# Tuning a nanobody against a bacterial FeoA-like protein

The target is a bacterial protein with a FeoA-like domain, a small fold associated with ferrous iron transport. The binder is a nanobody of 115 residues.

Target sequence: MLFWPVCVGSSHFRIFNKKEFMIPFATQKLMSLWNLKEKEIAIICGLSENIPDRYRRRLRELGFHVDEKVLCVKRTFAGGPRLYRIGNCVYSLERDIADAIEVRKEIL

Starting nanobody: EVQLVESGGGLVQTGDSLRLSCAASGSSIRFMEMAWFRQAPGKQRELVARVTADGDAKYADFAKVRFTISRDTAKQTVYLQMSSLRPEDTAVYYCAVKKFSTTYWGQGTQVTVSS

Here is the predicted structure of the unmutated complex.
């Protein structure tokens, strides 16, 4: 049974029956949202504990919740704001903010 | 993901001052807690000072009076100003950042204080 998703960069599945797995695991790569490549999708794990409360509240209002999908729509040159889609909305985030959002991707 | 490079260490005499720098790359440090640690030969690594994203600093007892941690987010750099150095301050000094659940460490810079 592998239905207990967690926001972790573990290389292991939860194994309820050992004979289900003797194969290499796909692992989840934990990274900041800023590092998500253009056209890639990731799952939000959380916000940095050190982000000021006003930014934290604003991000939650915009839909940056744990387990939400986020798509990097466009990356601009030289560290300018990048565009991210959550649901039907696209947001422009500066590096400082996007570096404070943790996401996960599967490692192939 | 975060790379930290310390600099500014060296050999100094008792009573001297020294400023350590830690340059960060691979991530913005604006909203991250930064810290300095040190490790003398044969001893455990110990906290020297830490500074929050908002600039609040906390110090180990031995460092409260003589050391100052600061940050310059525009330069992606954290500093440790050390004054009135003593031989017992001899150690490798490490910069650290906690990003999410991961702590990243620099390689350290040697500080040696002679009498």
């Amino acid at each position: 049974m592998l239905f207990w998703p967690v926001c972790v960069g573990s290389s292991h599945f939860r194994i309820f029956n050992k004979k289900e797995f003797m194969i290499p695991f796909a692992t989840q790569k934990l990274m900041s949202l800023w590092n998500l490549k253009e056209k890639e999708i990731a799952i939000i794990c959380g916000l940095s504990e050190n982000i000021p409360d006003r930014y934290r509240r604003r991000l939650r209002e915009l839909g940056f919740h744990v387990d939400e999908k986020v798509l990097c729509v466009k990356r601009t040159f030289a560290g300018g704001p990048r565009l991210y889609r959550i649901g039907n909305c696209v947001y422009s985030l500066e590096r400082d903010i996007a570096d404070a959002i943790e996401v996960r991707k599967e490692i192939l | 993901e975060v790379q930290l490079v310390e600099s500014g260490g060296g050999l100094v005499q008792t009573g001297d001052s020294l400023r350590l720098s830690c340059a960060a790359s691979g991530s913005s440090i604006r909203f991250m807690e930064m810290a300095w640690f040190r490790q003398a030969p044969g001893k455990q690594r110990e906290l020297v000072a830490r500074v929050t994203a908002d600039g609040d600093a906390k110090y180990a007892d031995f460092a409260k009076v003589r050391f100052t941690i600061s940050r310059d987010t525009a330069k992606q750099t954290v500093y440790l100003q050390m004054s009135s150095l003593r031989p017992e301050d001899t150690a490798v000094y490490y910069c650290a950042v906690k990003k999410f659940s991961t702590t990243y460490w620099g390689q350290g810079t040697q500080v040696t204080v002679s009498s």

The site on the target combines helix residues (Y55, R95, D96, I97, D99, A100), loop residues (S48, N50, I51, P52) and strand residues (S32, L47, I101, E102). Numbering runs sequentially along each chain and follows no antibody scheme.

Every structure, gain, loss and neutral result here is computed rather than measured. Each candidate makes one substitution in the parent sequence, meaning the best design so far.

## E33A

Which way does binding move with E33A? It is predicted to stay about the same, so the parent sequence is kept. This CDR1 glutamate only grazes target N50, as does the alanine, which suggests that the acid contributes little.

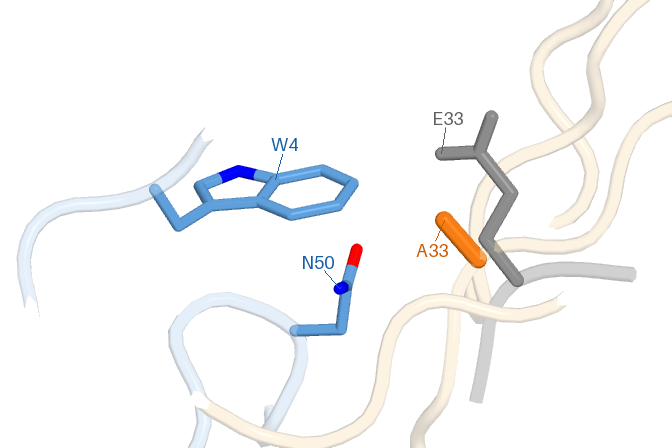
E33A near target W4 and N50, with the old side chain in gray, the new one in orange and target residues in blue. Throughout, dashed lines are the polar contacts of just the one model drawn; only those that persist from model to model count as bonds in the text.

## F31M

What does F31M do to binding strength? Predicted strength falls sharply, and F31 stays. This CDR1 phenylalanine nestles against target I51, P52, Y55, D96, I97 and A100, while its backbone hydrogen-bonds to target S48. With methionine, the nanobody cannot be placed reliably. A flexible chain is probably a poor substitute for a broad, rigid ring on this largely hydrophobic patch.

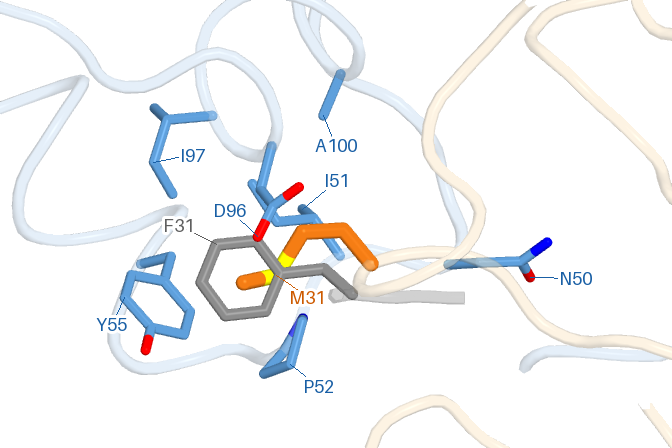
F31M with target N50, I51, P52, Y55, D96, I97 and A100.

## S27T

Does S27T make the complex less stable? No, it is predicted to become more stable, and T27 joins the parent sequence. Threonine keeps the hydroxyl at this CDR1 position and adds a methyl group. Old and new residues alike only brush target R95 and D99, so the contacts do not explain the gain.

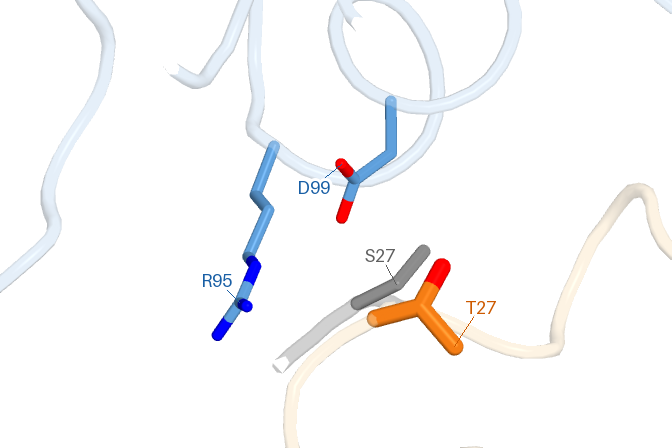
S27T beside target R95 and D99.

## S28T

Is binding up, down or flat after S28T? Up, by prediction, and the substitution is carried forward. Either residue rests against target R95, D96 and D99 from CDR1, with a backbone hydrogen bond to D99. The side-chain hydrogen bond, however, moves from target D96 to D99. Threonine's branched shape may hold the hydroxyl in a more useful orientation along this acidic helix.

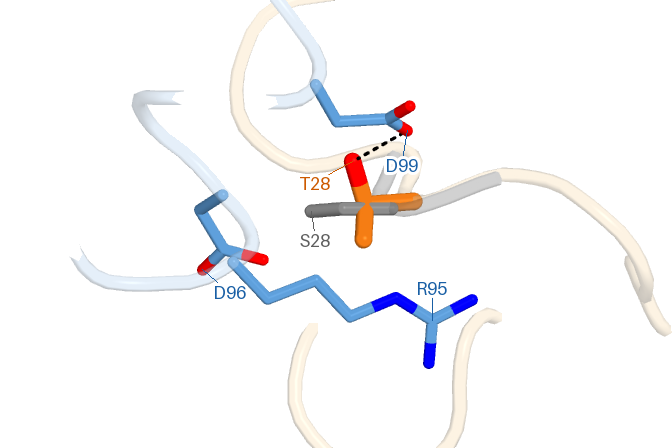
S28T with target R95, D96 and D99.

## F31L

Is F31L likely to hurt the interaction? Yes, it is expected to, and the candidate is dropped. Leucine touches the same hydrophobic patch as phenylalanine, but the backbone hydrogen bond to target S48 disappears.

Nearby, binder T28 gains a hydrogen bond to target D96 and gives up its packing against target D99, which binder M32 now meets. Binder E33 replaces A53 against target N50. These shifts suggest that the smaller side chain seats the loop differently.

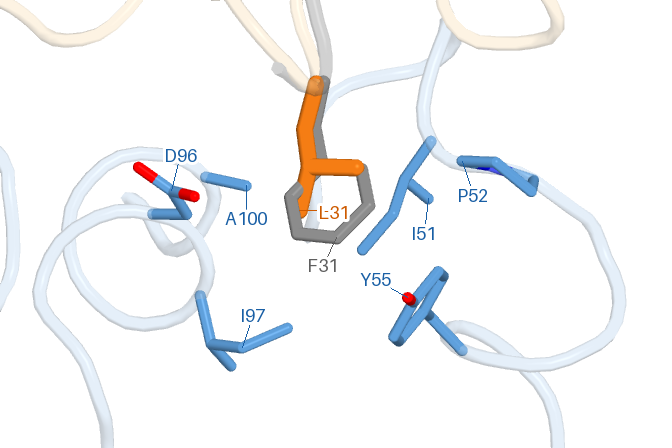
F31L among target I51, P52, Y55, D96, I97 and A100.

## F100R

In which direction does F100R shift binding? Predicted binding deteriorates severely, so F100 remains. This CDR3 ring lies across target S32, S48, A100, I101 and E102, whereas the arginine candidate yields no trustworthy arrangement of the complex. Despite the nearby acid of target E102, the surface appears to prefer a nonpolar side chain.

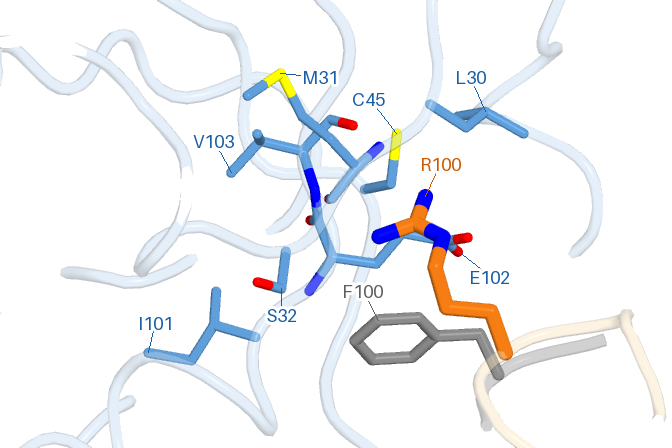
F100R laid onto the earlier design's pose, with target L30, M31, S32, C45, I101, E102 and V103.

## T28I

How does T28I affect binding strength? Computed strength drops steeply, and T28 is retained. Isoleucine still meets target R95 and D96 and keeps the backbone hydrogen bond to target D99, but its side chain neither bonds to D99 nor packs against it. Since isoleucine is branched like threonine, the missing hydroxyl is a likely cause, perhaps along with the added bulk.

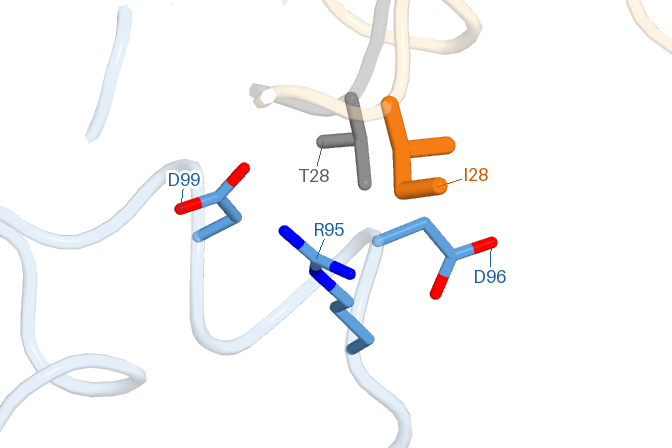
T28I beside target R95, D96 and D99.

## T28K

Does T28K destabilize the association? Yes, the modelled association is far less stable, and the parent sequence stands. Lysine forms no salt bridge with the neighboring aspartates and loses the same target D99 contacts as isoleucine.

Binder R30 also loses its hydrogen bond to target Y55, while binder F31 and F100 lose packing against target A100 and S48, respectively. The position seems to need a short hydroxyl side chain more than a complementary charge.

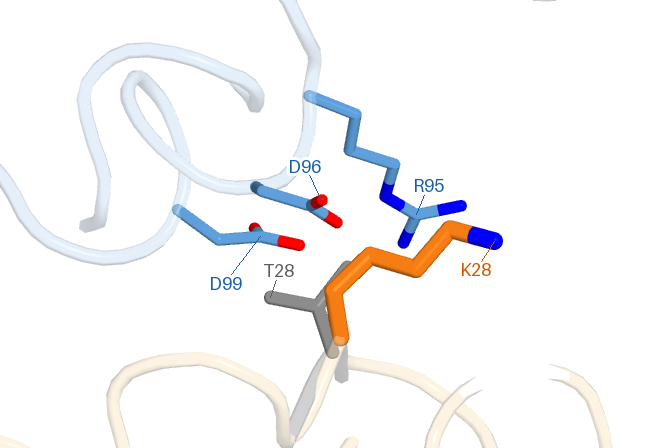
T28K with target R95, D96 and D99.

## R30Q

Up, down or flat: where does R30Q leave binding? Far down in the prediction, so R30 stays. In the parent sequence, this CDR1 arginine forms salt bridges with target E94 and D96, leans on D96 and hydrogen-bonds to target Y55. Glutamine keeps only the packing, which points to the value of a long, positive side chain here. Elsewhere, binder M32 gains contact with target A100, and binder F100 draws away from target S48.

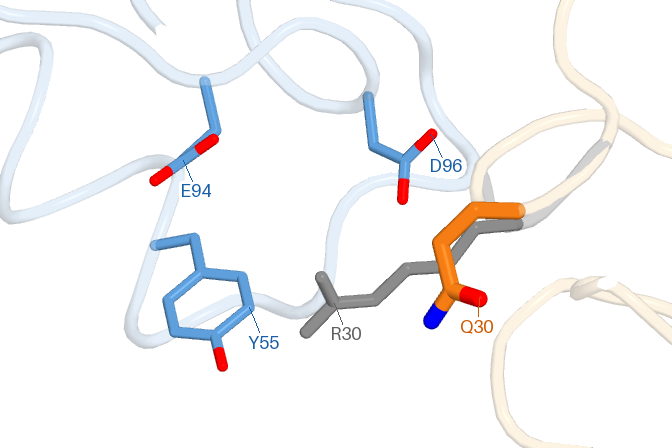
R30Q near target Y55, E94 and D96.

## R30G

Would R30G be expected to harm the interaction? Yes, the predicted harm is large, and arginine is kept. Glycine scarcely reaches target D96 and has no side chain for the salt bridges or the bond to target Y55. A new hydrogen bond from binder T28 to target D96, and packing of binder M32 against target D99, apparently cannot compensate.

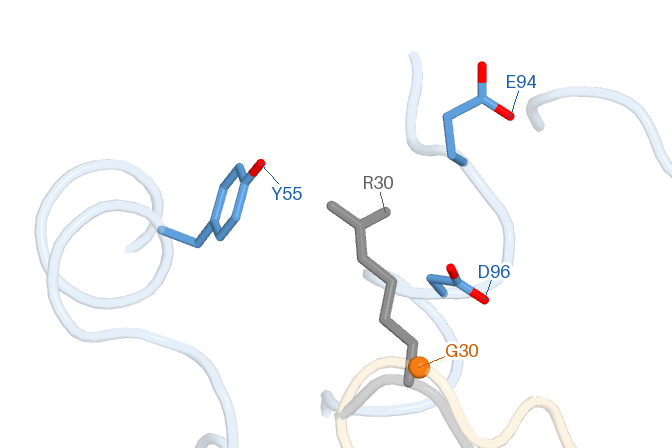
R30G with target Y55, E94 and D96.

## D54E

Does binding move either way with D54E? No real change is predicted, and D54 remains. This CDR2 aspartate sits at the rim of the interface, just skimming target P52. Glutamate carries the same charge a little farther out and makes the same faint contact.

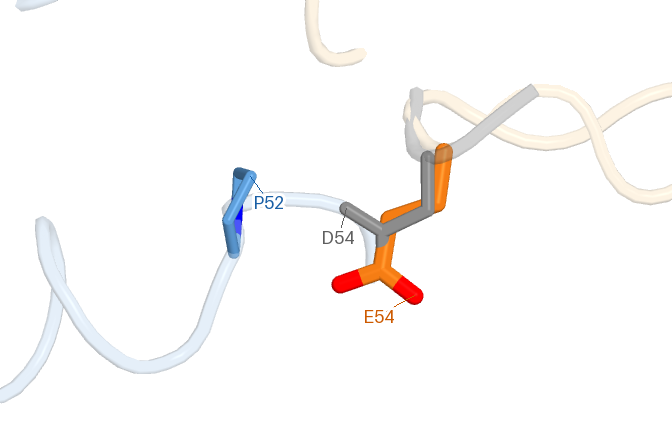
D54E beside target P52.

## D54W

What is the impact of D54W on binding strength? Predicted strength decreases, and the candidate is set aside. Where aspartate skims target P52, tryptophan only skims P52 and N50, although binder M32 gains packing against target A100. The contacts offer no clear cause, but leaving a large nonpolar ring exposed may be unfavorable.

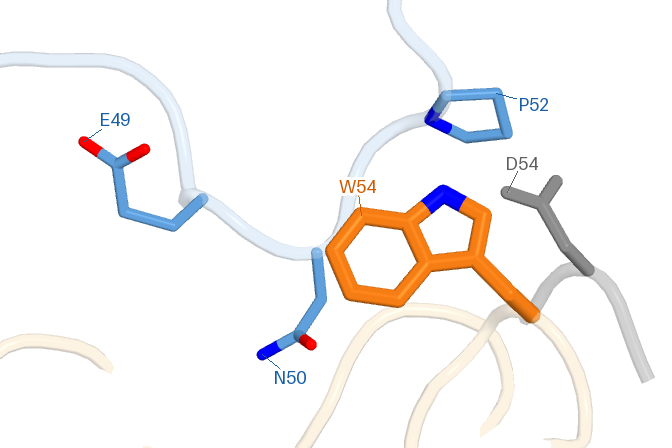
D54W near target E49, N50 and P52.

## F31S

Is the association less stable with F31S? Yes, it is computed to be much less stable, and F31 stays. Small, polar serine has little with which to cover the patch around target I51, Y55 and I97, and no dependable binding mode emerges. Together with the methionine and leucine results, this suggests that both hydrophobic area and ring shape matter.

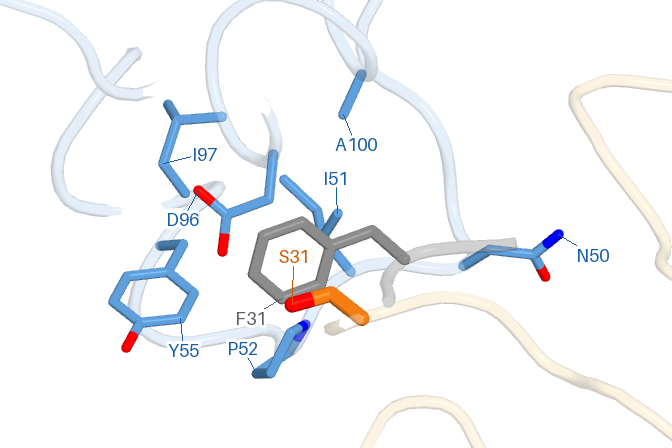
F31S with target N50, I51, P52, Y55, D96, I97 and A100.

## M32F

Which direction does binding take with M32F? Predicted binding improves, and F32 enters the parent sequence. The CDR1 methionine makes only glancing contact with target S48, N50, D99 and A100, whereas phenylalanine settles against S48, D99 and A100. Its flat ring plausibly fills space that methionine occupies loosely.

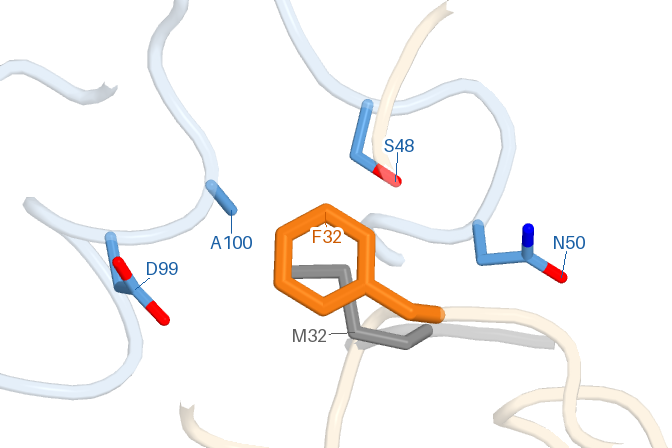
M32F among target S48, N50, D99 and A100.

## K99N

How does binding strength respond to K99N? It decreases greatly in the prediction, so the lysine is kept. Binder K99, in CDR3, forms a salt bridge with target D99, while the shorter, neutral asparagine finds no lasting partner.

A hydrogen bond that binder T27 makes to target D99 in the current parent sequence also goes, as does the packing of binder F32 against target A100 and binder F100 against target S32. The charge pair may help position both loops.

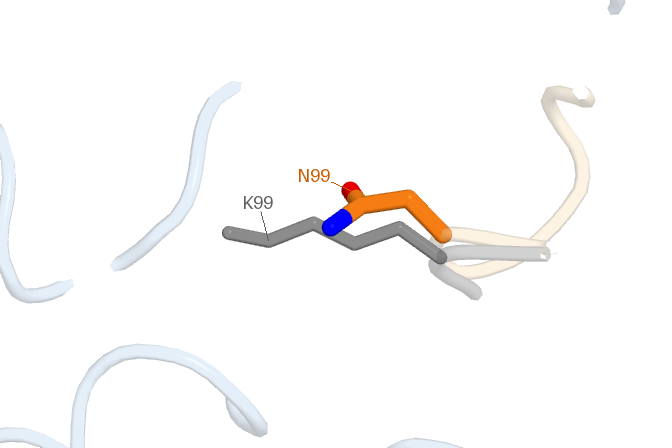
K99N, with the old binder laid onto the new pose and no target residue close enough to be drawn.

## F100L

Does F100L loosen the association? Yes, predicted stability declines, and F100 remains. Leucine covers the same target residues as the ring, and binder S101 even gains backbone and side-chain hydrogen bonds to target E102. The contacts therefore leave the decline unexplained, though an aromatic face may fit this surface more closely.

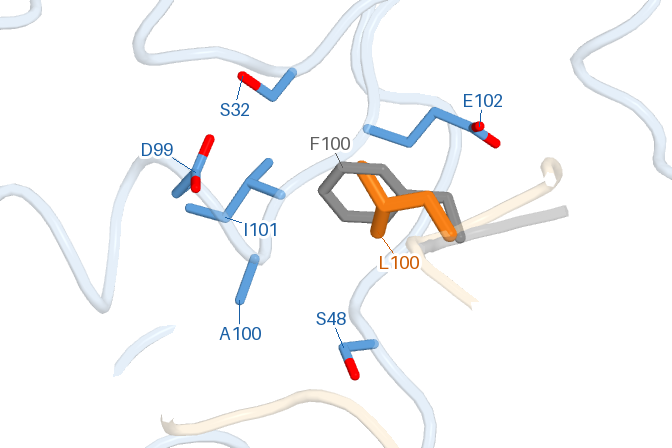
F100L, with the old binder laid onto the new pose, beside target S32, S48, D99, A100, I101 and E102.

## T27D

After T27D, is binding up, down or flat? Down, as modelled, so T27 is retained. Aspartate replaces the hydrogen bond to target D99 with a negative charge close to that same acid, making repulsion a likely cause. Binder T28 also loses its packing against target D99, and binder F100 its packing against target S32.

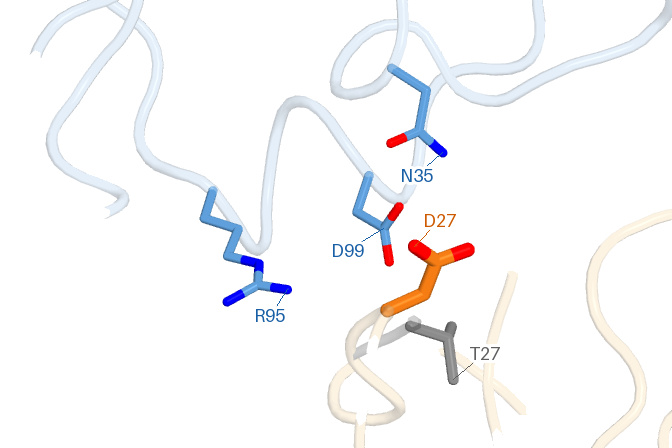
T27D near target N35, R95 and D99.

## The design with S27T, S28T and M32F

The best design overall carries S27T, S28T and M32F, all in CDR1. It is predicted to bind far better than the starting nanobody, and its interface is modelled with confidence.

Final sequence: EVQLVESGGGLVQTGDSLRLSCAASGTTIRFFEMAWFRQAPGKQRELVARVTADGDAKYADFAKVRFTISRDTAKQTVYLQMSSLRPEDTAVYYCAVKKFSTTYWGQGTQVTVSS

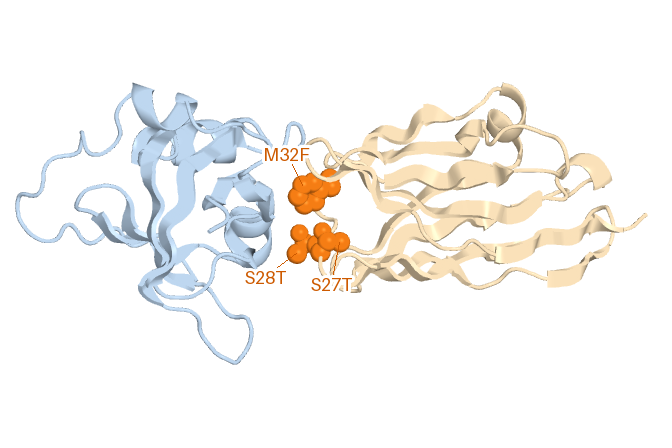
The final complex, with the target in pale blue, the binder in pale orange and the side chains changed by S27T, S28T and M32F as orange spheres.

## What this target wants from a binder

The predictions favor an aromatic core. Binder F31 covers the patch around target I51, Y55 and I97, binder F32 meets target S48, D99 and A100, and binder F100 reaches the target's strands. Leucine falls short at positions 31 and 100, and methionine or serine at 31 and arginine at 100 fare far worse.

Around that core, they favor partners for the target's acidic helix: binder R30 for target D96, binder K99 for target D99, and threonines at 27 and 28 that hydrogen-bond to the same D99. Designs are expected to suffer from removing either positive charge, putting an acid at 27, or replacing the hydroxyl at 28 with a larger nonpolar or charged side chain.

The rim looks more forgiving. Alanine at binder position 33 and glutamate at 54 make little predicted difference, although tryptophan at 54 is disfavored.